# Antibody Fv designs against a Ferruginibacter response regulator

The target was a response regulator transcription factor from Ferruginibacter, possibly a single domain of it.

Target sequence: MAKILIVEDTEDILEMLDFIIQRHGHQSSVACCRAELLANLSIITPDLILMDVMLKNEDGRKLCKEVKETNPNIKVILLSASFEKLKTYRENKADDFIEKPFDINTLLAKINKHLS

Starting Fv: VH: QVQLVQSGAEVKKPGSSVKVSCKASGYPIAHSIIHWVRQAPGQGLEWIGWIQKYLRYNEYNEKFKGKATITADESTNTAYMELSSLRSEDTAVYYCARQKRYSDFGYWGQGTLVTVSS VL: DIQMTQSPSTLSASVGDRVTITCRSSQSIINSNGNNSLEWYQQKPGKAPKLLIYKASNLQSGVPARFSGSGSGTEFTLTISSLQPDDFATYYCFQASTSPFTFGQGTKVEVK

This is the structural model for those sequences.
């Protein structure tokens, strides 16, 4: 069991990920934007963040760098439909990436990889 | 505006099959968890299963494994439930429902009456 | 499977009455986040169910404030503080903690 924070501005995808994460024995928290991400981090320290690159008015890659500067031990997995935005994930200090669309096995395998 | 519109009522003979459709509008069905629920006449509600097309994942109530098959077609934005080897006890109203847990949600289709009679 | 048992099965009441319906699960339905995975639904004849309460106590948007939910773990209550004519219906509890997801058998609230 791990604490997973999901950062996604598309409500349906956020709800889907939140439900699936909980179904597989993890605690989950959600954030739709930078303000909610920071509010969550002020209250909890997640083990892992699922961070969408394409957020309304924000870039998840920039947010990843920001999180890592103050919380270097938090794992961050970037999500995007654009591989071009994901291929440089290490430059953004992210630990991994998942290209959209993905199946449940890919999602769970990537999460488990970084929690061990 | 989010809506789920189901196919019309069906009358079927024992041993046949039926495929009920649930067309979504106002959002991509592939992004949602779609449940199927039944209600036999004068009875309560019973969960059949759900699909998440994006994750290629289904979950079924064991009671309905082998009876129900839940699918979705992203190109038509439609979920389906097929019931096989129909018996009279399969007579019920069948609902599709979209799961939402954080806001004003709980969208249900209007229901599809499936009647199985000889 | 988690069994959801409602009581009473039928309840006769008048407009203005305080109505209380209970739902008991055969095991705890607290999820990994510490939330009760318990929902309450209202259903009128010929209509699809309508969500009233989620996470045991959260009122769904657009639902009148006379509805409230309480309880935790294995025992839950739906309360209608002052019954209105629109509230004569059948009420179901529902758990989404453990598959298969299960409904209570329903409580019919009818005119006294």
């Amino acid at each position: 069991m791990a604490k997973i924070l999901i950062v996604e501005d598309t409500e349906d995808i956020l709800e889907m990920l939140d439900f699936i994460i909980q179904r597989h024995g993890h605690q989950s928290s959600v954030a739709c934007c930078r303000a909610e991400l920071l509010a969550n981090l002020s209250i909890i320290t997640p083990d892992l963040i699922l961070m969408d690159v394409m957020l309304k008015n924000e870039d998840g890659r920039k947010l990843c760098k920001e999180v890592k500067e103050t919380n270097p031990n938090i794992k961050v997995i970037l999500l995007s439909a654009s591989f071009e935005k994901l291929k440089t994930y290490r430059e953004n200090k992210a630990d991994d990436f998942i290209e959209k669309p993905f199946d449940i096995n890919t999602l769970l395998a990537k999460i488990n990889k970084h929690l061990s | 505006q989010v809506q789920l519109v189901q196919s019309g009522a069906e009358v079927k003979k024992p041993g046949s099959s039926v495929k009920v459709s649930c067309k979504a509008s106002g959002y991509p069905i592939a992004h949602s968890i779609i449940h199927w629920v039944r209600q036999a006449p004068g009875q309560g509600l019973e969960w059949i299963g759900w699909i998440q097309k994006y994750l290629r994942y289904n979950e079924y109530n064991e009671k309905f494994k082998g009876k129900a098959t839940i699918t979705a077609d992203e190109s038509t934005n439609t979920a389906y439930m097929e019931l096989s080897s129909l018996r009279s006890e399969d007579t019920a109203v069948y609902y599709c429902a979209r799961q939402k847990r954080y806001s004003d949600f709980g969208y249900w289709g209007q229901g599809t009456l499936v009647t199985v009679s000889s | 499977d988690i069994q959801m048992t409602q009581s009473p099965s039928t309840l006769s009441a008048s407009v203005g009455d305080r109505v209380t319906i209970t739902c008991r699960s055969s095991q705890s339905i607290i999820n990994s986040n510490g939330n009760n995975s318990l929902e309450w639904y209202q259903q009128k004849p010929g209509k699809a169910p309508k969500l009233l309460i989620y996470k045991a106590s959260n009122l769904q948007s657009g639902v009148p404030a006379r509805f409230s939910g309480s309880g935790s773990g294995t025992e839950f209550t739906l309360t209608i503080s002052s019954l209105q004519p629109d509230d004569f219906a059948t009420y179901y509890c529902f758990q989404a903690s453990t598959s298969p997801f299960t409904f209570g058998q329903g409580t019919k609230v009818e005119v006294k």

The site centred on a helical stretch from Glu11 to His24, flanked by the loop and strand after it and by the segment from Lys100 to Ile104. Numbering is sequential along each chain; antibody residues are marked VH or VL, and unmarked residues belong to the target. Every structure and outcome here was computed, and none was measured. Each design was compared with the baseline, the best design up to that point.

## 1. VH Leu55, VH Arg98 and VL Ser99

VH Leu55→Lys, VH Arg98→Gly and VL Ser99→Asp came out far behind in the prediction and were dropped. VH Leu55 had nestled among Met16, Ile20, Phe102, Asp103 and Ile104, VH Arg98 had formed a salt bridge with Asp12, and VL Ser99 had grazed Arg23. No reliable pose emerged. Putting a charge into a largely hydrophobic patch was plausibly costly, as was removing the salt bridge, but the effects could not be separated.

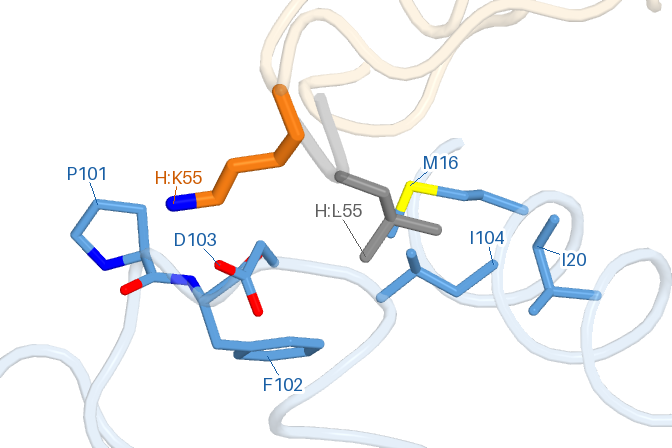
VH Leu55→Lys laid onto the baseline pose near Met16, Ile20 and Ile104, with the old side chain gray, the new one orange and target residues blue. Throughout, dashed lines are the polar contacts of just the one model drawn; only those that persist from model to model count as bonds in the text.

## 2. VH Ser103 and VL Phe101

With VH Ser103→Thr and VL Phe101→Arg, the prediction came out level, and the baseline stayed. Neither residue at VH 103 touched the target consistently. VL Phe101 had rested against Phe19 and Arg23; arginine kept the Phe19 contact, though it brought its positive charge close to Arg23. The ring therefore seemed dispensable.

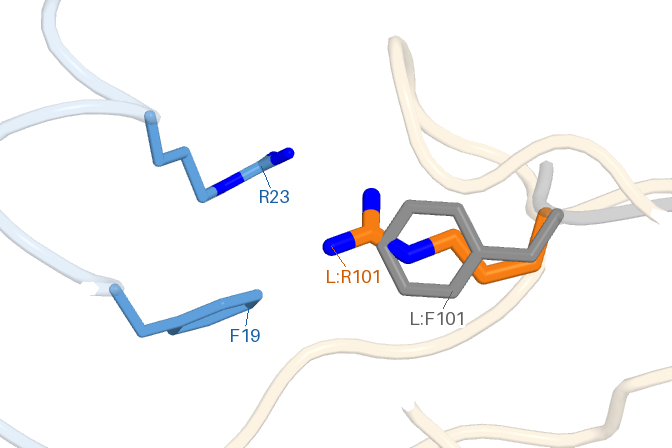
VL Phe101→Arg beside Phe19 and Arg23.

## 3. VH Ser103 and VL Asn33

VH Ser103→Asp with VL Asn33→Arg came out well behind in the prediction and was discarded. VL Asn33 had lain against Gln22, Gln27 and Ser28, hydrogen bonding to the last, while VH Ser103 had no stable contact. The variant could not be placed with confidence, leaving it unclear which new charge mattered.

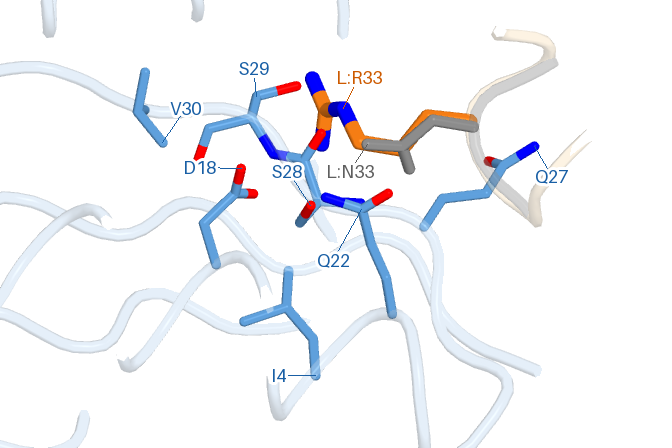
VL Asn33→Arg laid onto the baseline pose near Gln22, Gln27 and Ser28.

## 4. VH Tyr54, VH Leu55 and VL Ser32

The combination of VH Tyr54→Thr, VH Leu55→Pro and VL Ser32→Arg came out far behind in the prediction and was not kept. VH Tyr54 had covered Met16, Pro101 and Phe102, VH Leu55 had made a backbone hydrogen bond with Ile104, and VL Ser32 had hydrogen bonded to His26 and Gln27. No dependable pose was found. Threonine offers less surface than tyrosine, and proline restricts the backbone and lacks an amide hydrogen, so CDR-H2 may have lost its fit.

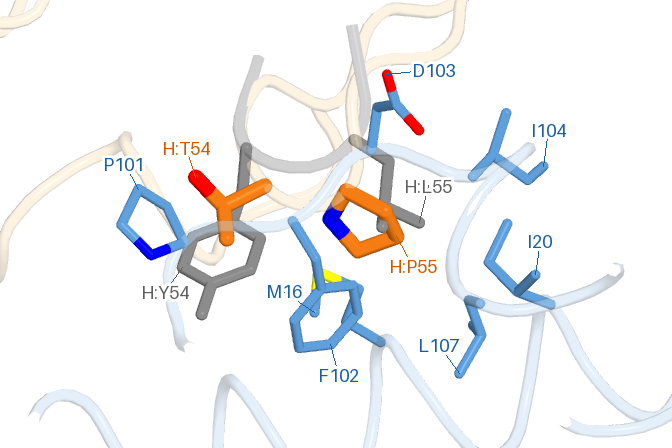
VH Leu55→Pro and VH Tyr54→Thr laid onto the baseline pose near Met16, Pro101, Phe102 and Ile104.

## 5. VH Tyr57, VH Glu59 and VH Arg98

Substituting VH Tyr57→Lys, VH Glu59→Asp and VH Arg98→Phe put the design far behind in the prediction, so the baseline stood. The original residues had supplied packing on Ile104 and salt bridges to Arg23 and Asp12, respectively. The modelled pose was too uncertain to show new contacts. The shorter aspartate may not have reached Arg23, and phenylalanine cannot form a salt bridge, but no single cause was established.

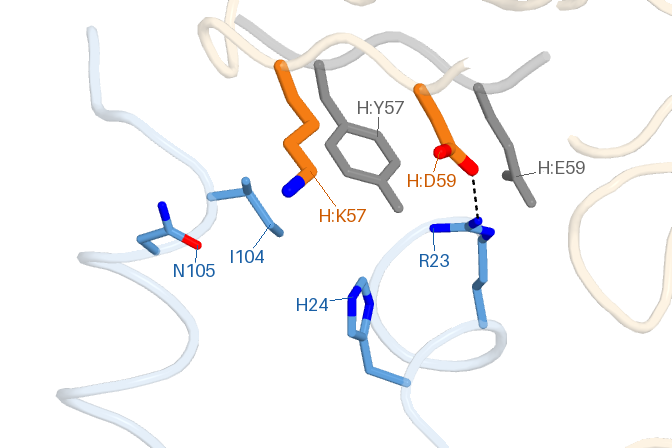
VH Tyr57→Lys and VH Glu59→Asp near Arg23, His24 and Ile104.

## 6. VH Gln99 and VH Asp104

VH Gln99→Thr and VH Asp104→Tyr came out ahead in the prediction and became the baseline. VH Gln99 had packed against Phe19, whereas threonine only brushed Phe19 and Glu15. VH Asp104 had made no lasting contact, but tyrosine reached Phe19. An aromatic ring plausibly suited that hydrophobic side chain, although the pair was assessed only together.

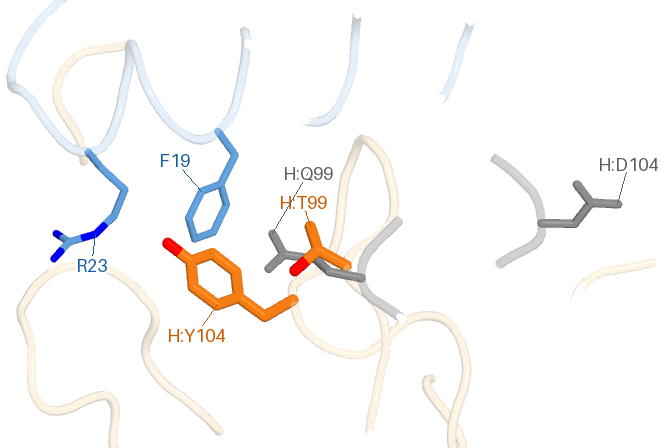
VH Gln99→Thr and VH Asp104→Tyr near Phe19 and Arg23.

## 7. VH Tyr57 and VL Thr98

In the prediction, VH Tyr57→Asp with VL Thr98→Arg came out far ahead, and both were carried forward. VH Tyr57 had packed on Ile104; aspartate kept that contact, added Ile20 and hydrogen bonded to His24. VL 98 had no steady contact before or after.

VH Ile33 and VH Gln52 also gained Ile20, and VH His35 gained Phe19, while hydrogen bonds from VL Asn31 to Gln22 and from VL Asn33 to the Ser28 side chain disappeared. The smaller residue may have let VH settle closer to the helix.

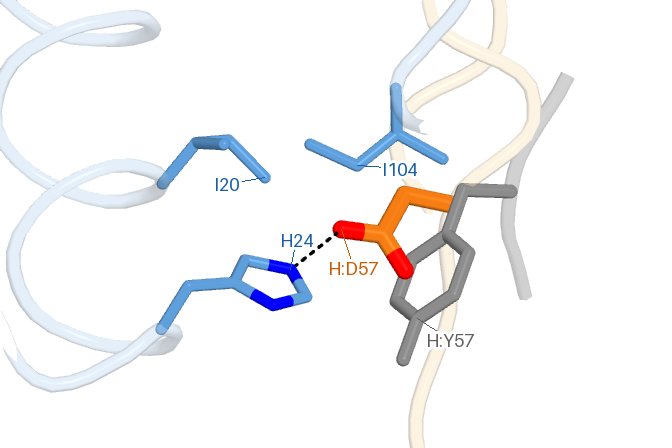
VH Tyr57→Asp among Ile20, His24 and Ile104.

## 8. VH Tyr27 and VL Asn33

VH Tyr27→Asn and VL Asn33→Arg left the prediction about even and were not adopted. Both residues at VH 27 merely skimmed Asp12. VL Arg33 kept the asparagine's Gln27 contact and its hydrogen bond to the Ser28 backbone, adding Ser28 packing and a salt bridge to Asp18. VH Tyr54 picked up Met16, but VL Ser32 lost its bond to His26. Arginine being tolerated here cast suspicion on VH Asp103 in design 3, though the baselines differed.

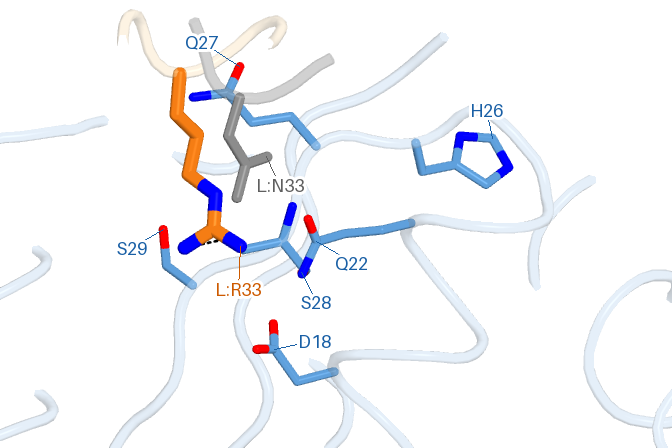
VL Asn33→Arg near Asp18, Gln27 and Ser28.

## 9. VH Trp50 and VH Tyr54

Together, VH Trp50→Phe and VH Tyr54→Thr came out far behind in the prediction and were set aside. Tryptophan had spanned Phe19, Ile20 and Arg23, while phenylalanine reached only Phe19. Tyrosine had packed on Pro101 and Phe102 and hydrogen bonded to the Phe102 backbone; threonine just grazed Phe102 and Asp103. Both smaller side chains covered less of the target, which probably explained the decline.

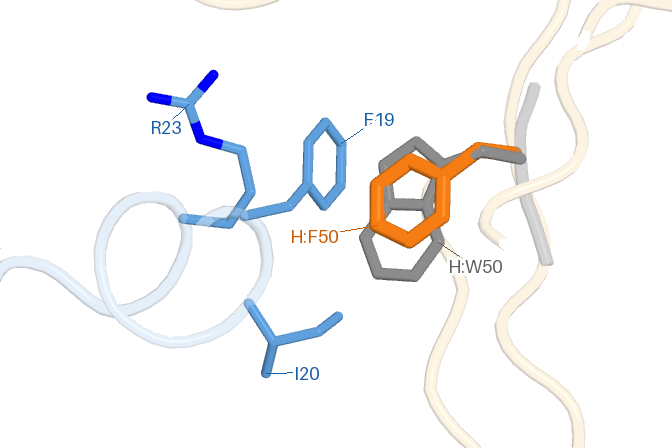
VH Trp50→Phe beside Phe19, Ile20 and Arg23.

## 10. VL Ser32 and VL Ser99

The design with VL Ser32→Asn and VL Ser99→Gln came out neither ahead nor behind in the prediction, and the baseline remained. Asparagine kept the serine's backbone hydrogen bond to Gln27, lost the one to His26 and touched Met1. VL 99 stayed out of steady contact. Elsewhere, VL Asn33 regained its bond to the Ser28 side chain and VH Thr99 lost contact with Phe19, changes that may have offset each other.

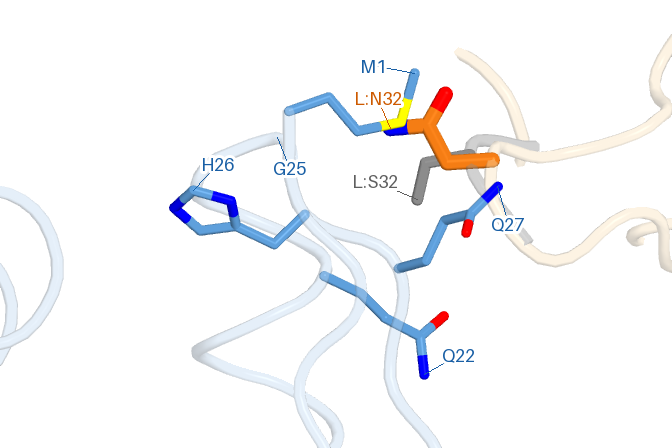
VL Ser32→Asn near Met1, His26 and Gln27.

## 11. VH Ile33, VL Leu38 and VL Pro100

VH Ile33→Val, VL Leu38→Pro and VL Pro100→Gly came out ahead in the prediction, giving a new baseline. Valine retained the isoleucine's contacts with Phe19 and Ile20 and added Met16. Neither VL position engaged the target steadily, before or after. However, VL Ser97 gained a backbone hydrogen bond to Arg23, VL Asn33 packed on Ser28, and VH Arg101 reached Val30. Exchanging prolines may have reshaped the loops, so the credit could not go to valine alone.

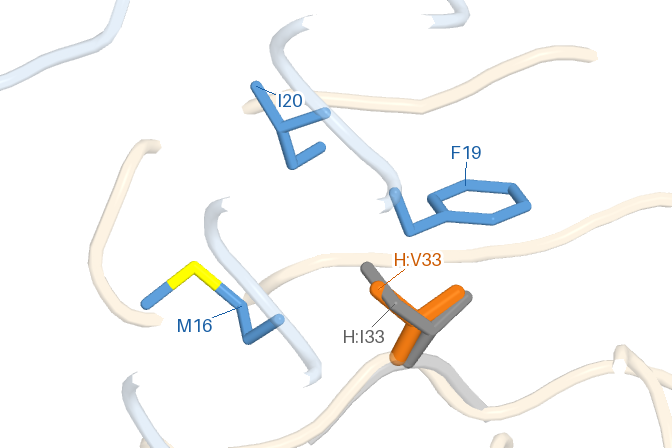
VH Ile33→Val against Met16, Phe19 and Ile20.

## 12. VH Thr99 and VL Arg98

The reversions VH Thr99→Gln and VL Arg98→Thr came out level in the prediction and were not retained. Glutamine packed on Phe19 as threonine had, and VL 98 stayed at the fringe near Arg23. VH Lys100 replaced VH Arg98 as the salt-bridge partner of Glu15, while VH Val33 lost Met16 and VH His35 lost Phe19. The tie suggested that VH Tyr104 and VH Asp57 had driven the gains in designs 6 and 7.

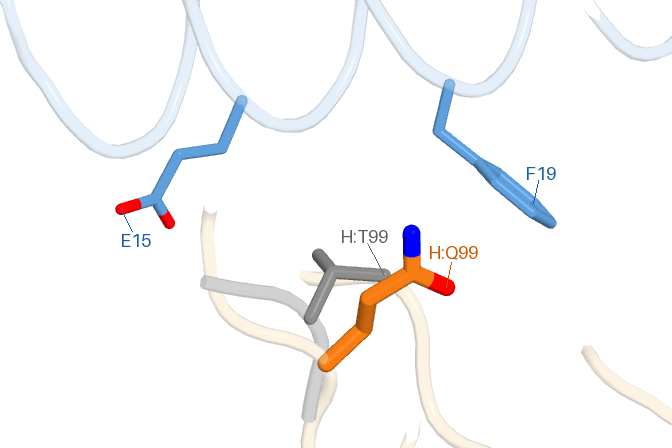
VH Thr99→Gln beside Glu15 and Phe19.

## 13. VL Ser32 and VL Phe101

For VL Ser32→Gln and VL Phe101→Met, the prediction was essentially unchanged, as was the baseline. Glutamine gave up the serine's contacts with His26 and Gln27, and VL Asn33 lost its packing on Ser28. Methionine, also hydrophobic, preserved the ring's contacts with Phe19 and Arg23. This edge of CDR-L1 apparently contributed little.

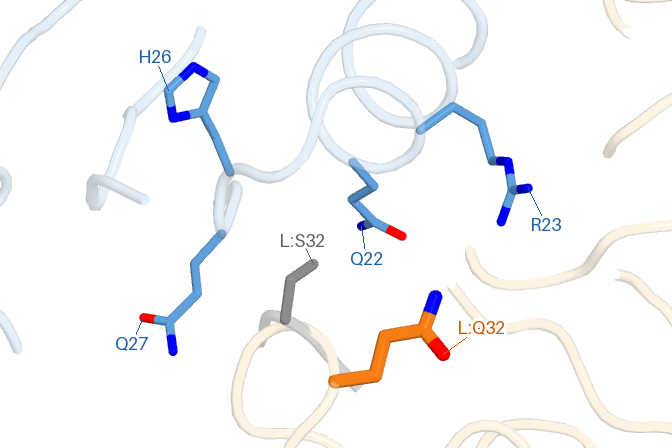
VL Ser32→Gln near His26 and Gln27.

## 14. VH Leu55, VH Asp57 and VL Arg98

VH Leu55→Gly, VH Asp57→Glu and VL Arg98→Asn came out far behind in the prediction and were rejected. Glycine lost the leucine's packing and backbone hydrogen bond, only brushing Asp103 and Ile104. Glutamate kept the bond to His24 but no longer packed on Ile20 or Ile104, and VL 98 remained marginal. VH Tyr54 gained Met16, while VH Trp50 lost Arg23. Vacating the hydrophobic patch was the likeliest cause.

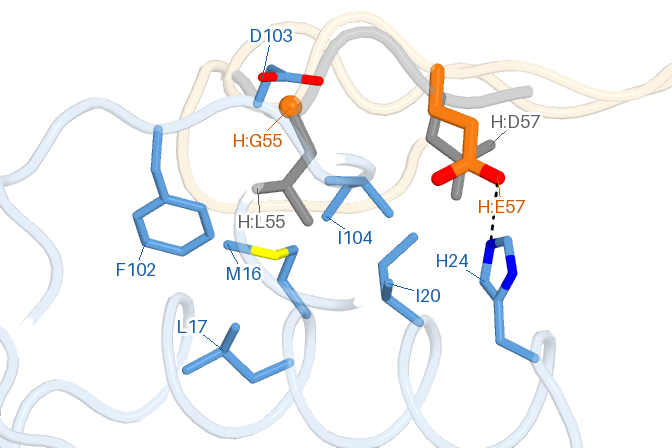
VH Leu55→Gly and VH Asp57→Glu near Met16, Ile20, His24 and Ile104.

## What the predictions favored

Design 11 was the best overall, coming out far ahead of the start with a confidently predicted interface. It carried VH Ile33→Val, VH Tyr57→Asp, VH Gln99→Thr, VH Asp104→Tyr, VL Leu38→Pro, VL Thr98→Arg and VL Pro100→Gly.

Final Fv: VH: QVQLVQSGAEVKKPGSSVKVSCKASGYPIAHSVIHWVRQAPGQGLEWIGWIQKYLRDNEYNEKFKGKATITADESTNTAYMELSSLRSEDTAVYYCARTKRYSYFGYWGQGTLVTVSS VL: DIQMTQSPSTLSASVGDRVTITCRSSQSIINSNGNNSPEWYQQKPGKAPKLLIYKASNLQSGVPARFSGSGSGTEFTLTISSLQPDDFATYYCFQASRSGFTFGQGTKVEVK

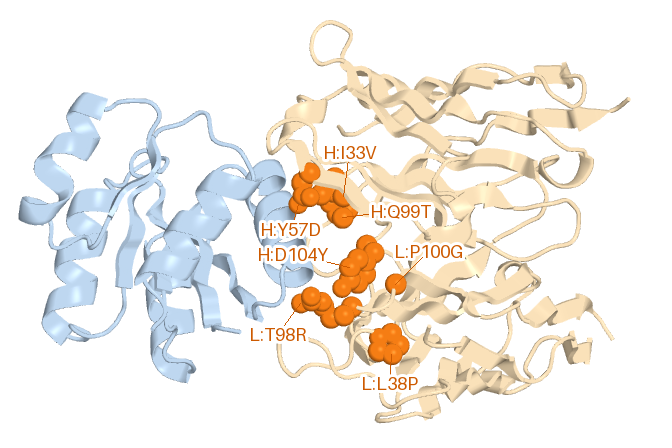
The final complex, with the target pale blue, the Fv pale orange and side chains that differ from the start as orange spheres.

The predictions favored hydrophobic coverage of Met16, Phe19, Ile20 and Phe102, chiefly from VH. That meant large aromatics at VH 50, 54 and 104, leucine at VH 55 and a compact aliphatic residue at VH 33. Around this core, they favored a short acid at VH 57 for His24, and the best design kept VH Glu59 paired with Arg23, VH Arg98 with Glu15, and VH Arg101 with Glu11 and Glu36. VL 32, 98 and 101 and VH 99 each tolerated some variation.

Every design that replaced VH Trp50, VH Tyr54, VH Leu55, VH Glu59 or VH Arg98 came out far behind, though always with other substitutions present. Above all, the predictions argued against shrinking the CDR-H2 aromatics or putting a charge, proline or glycine at VH 55.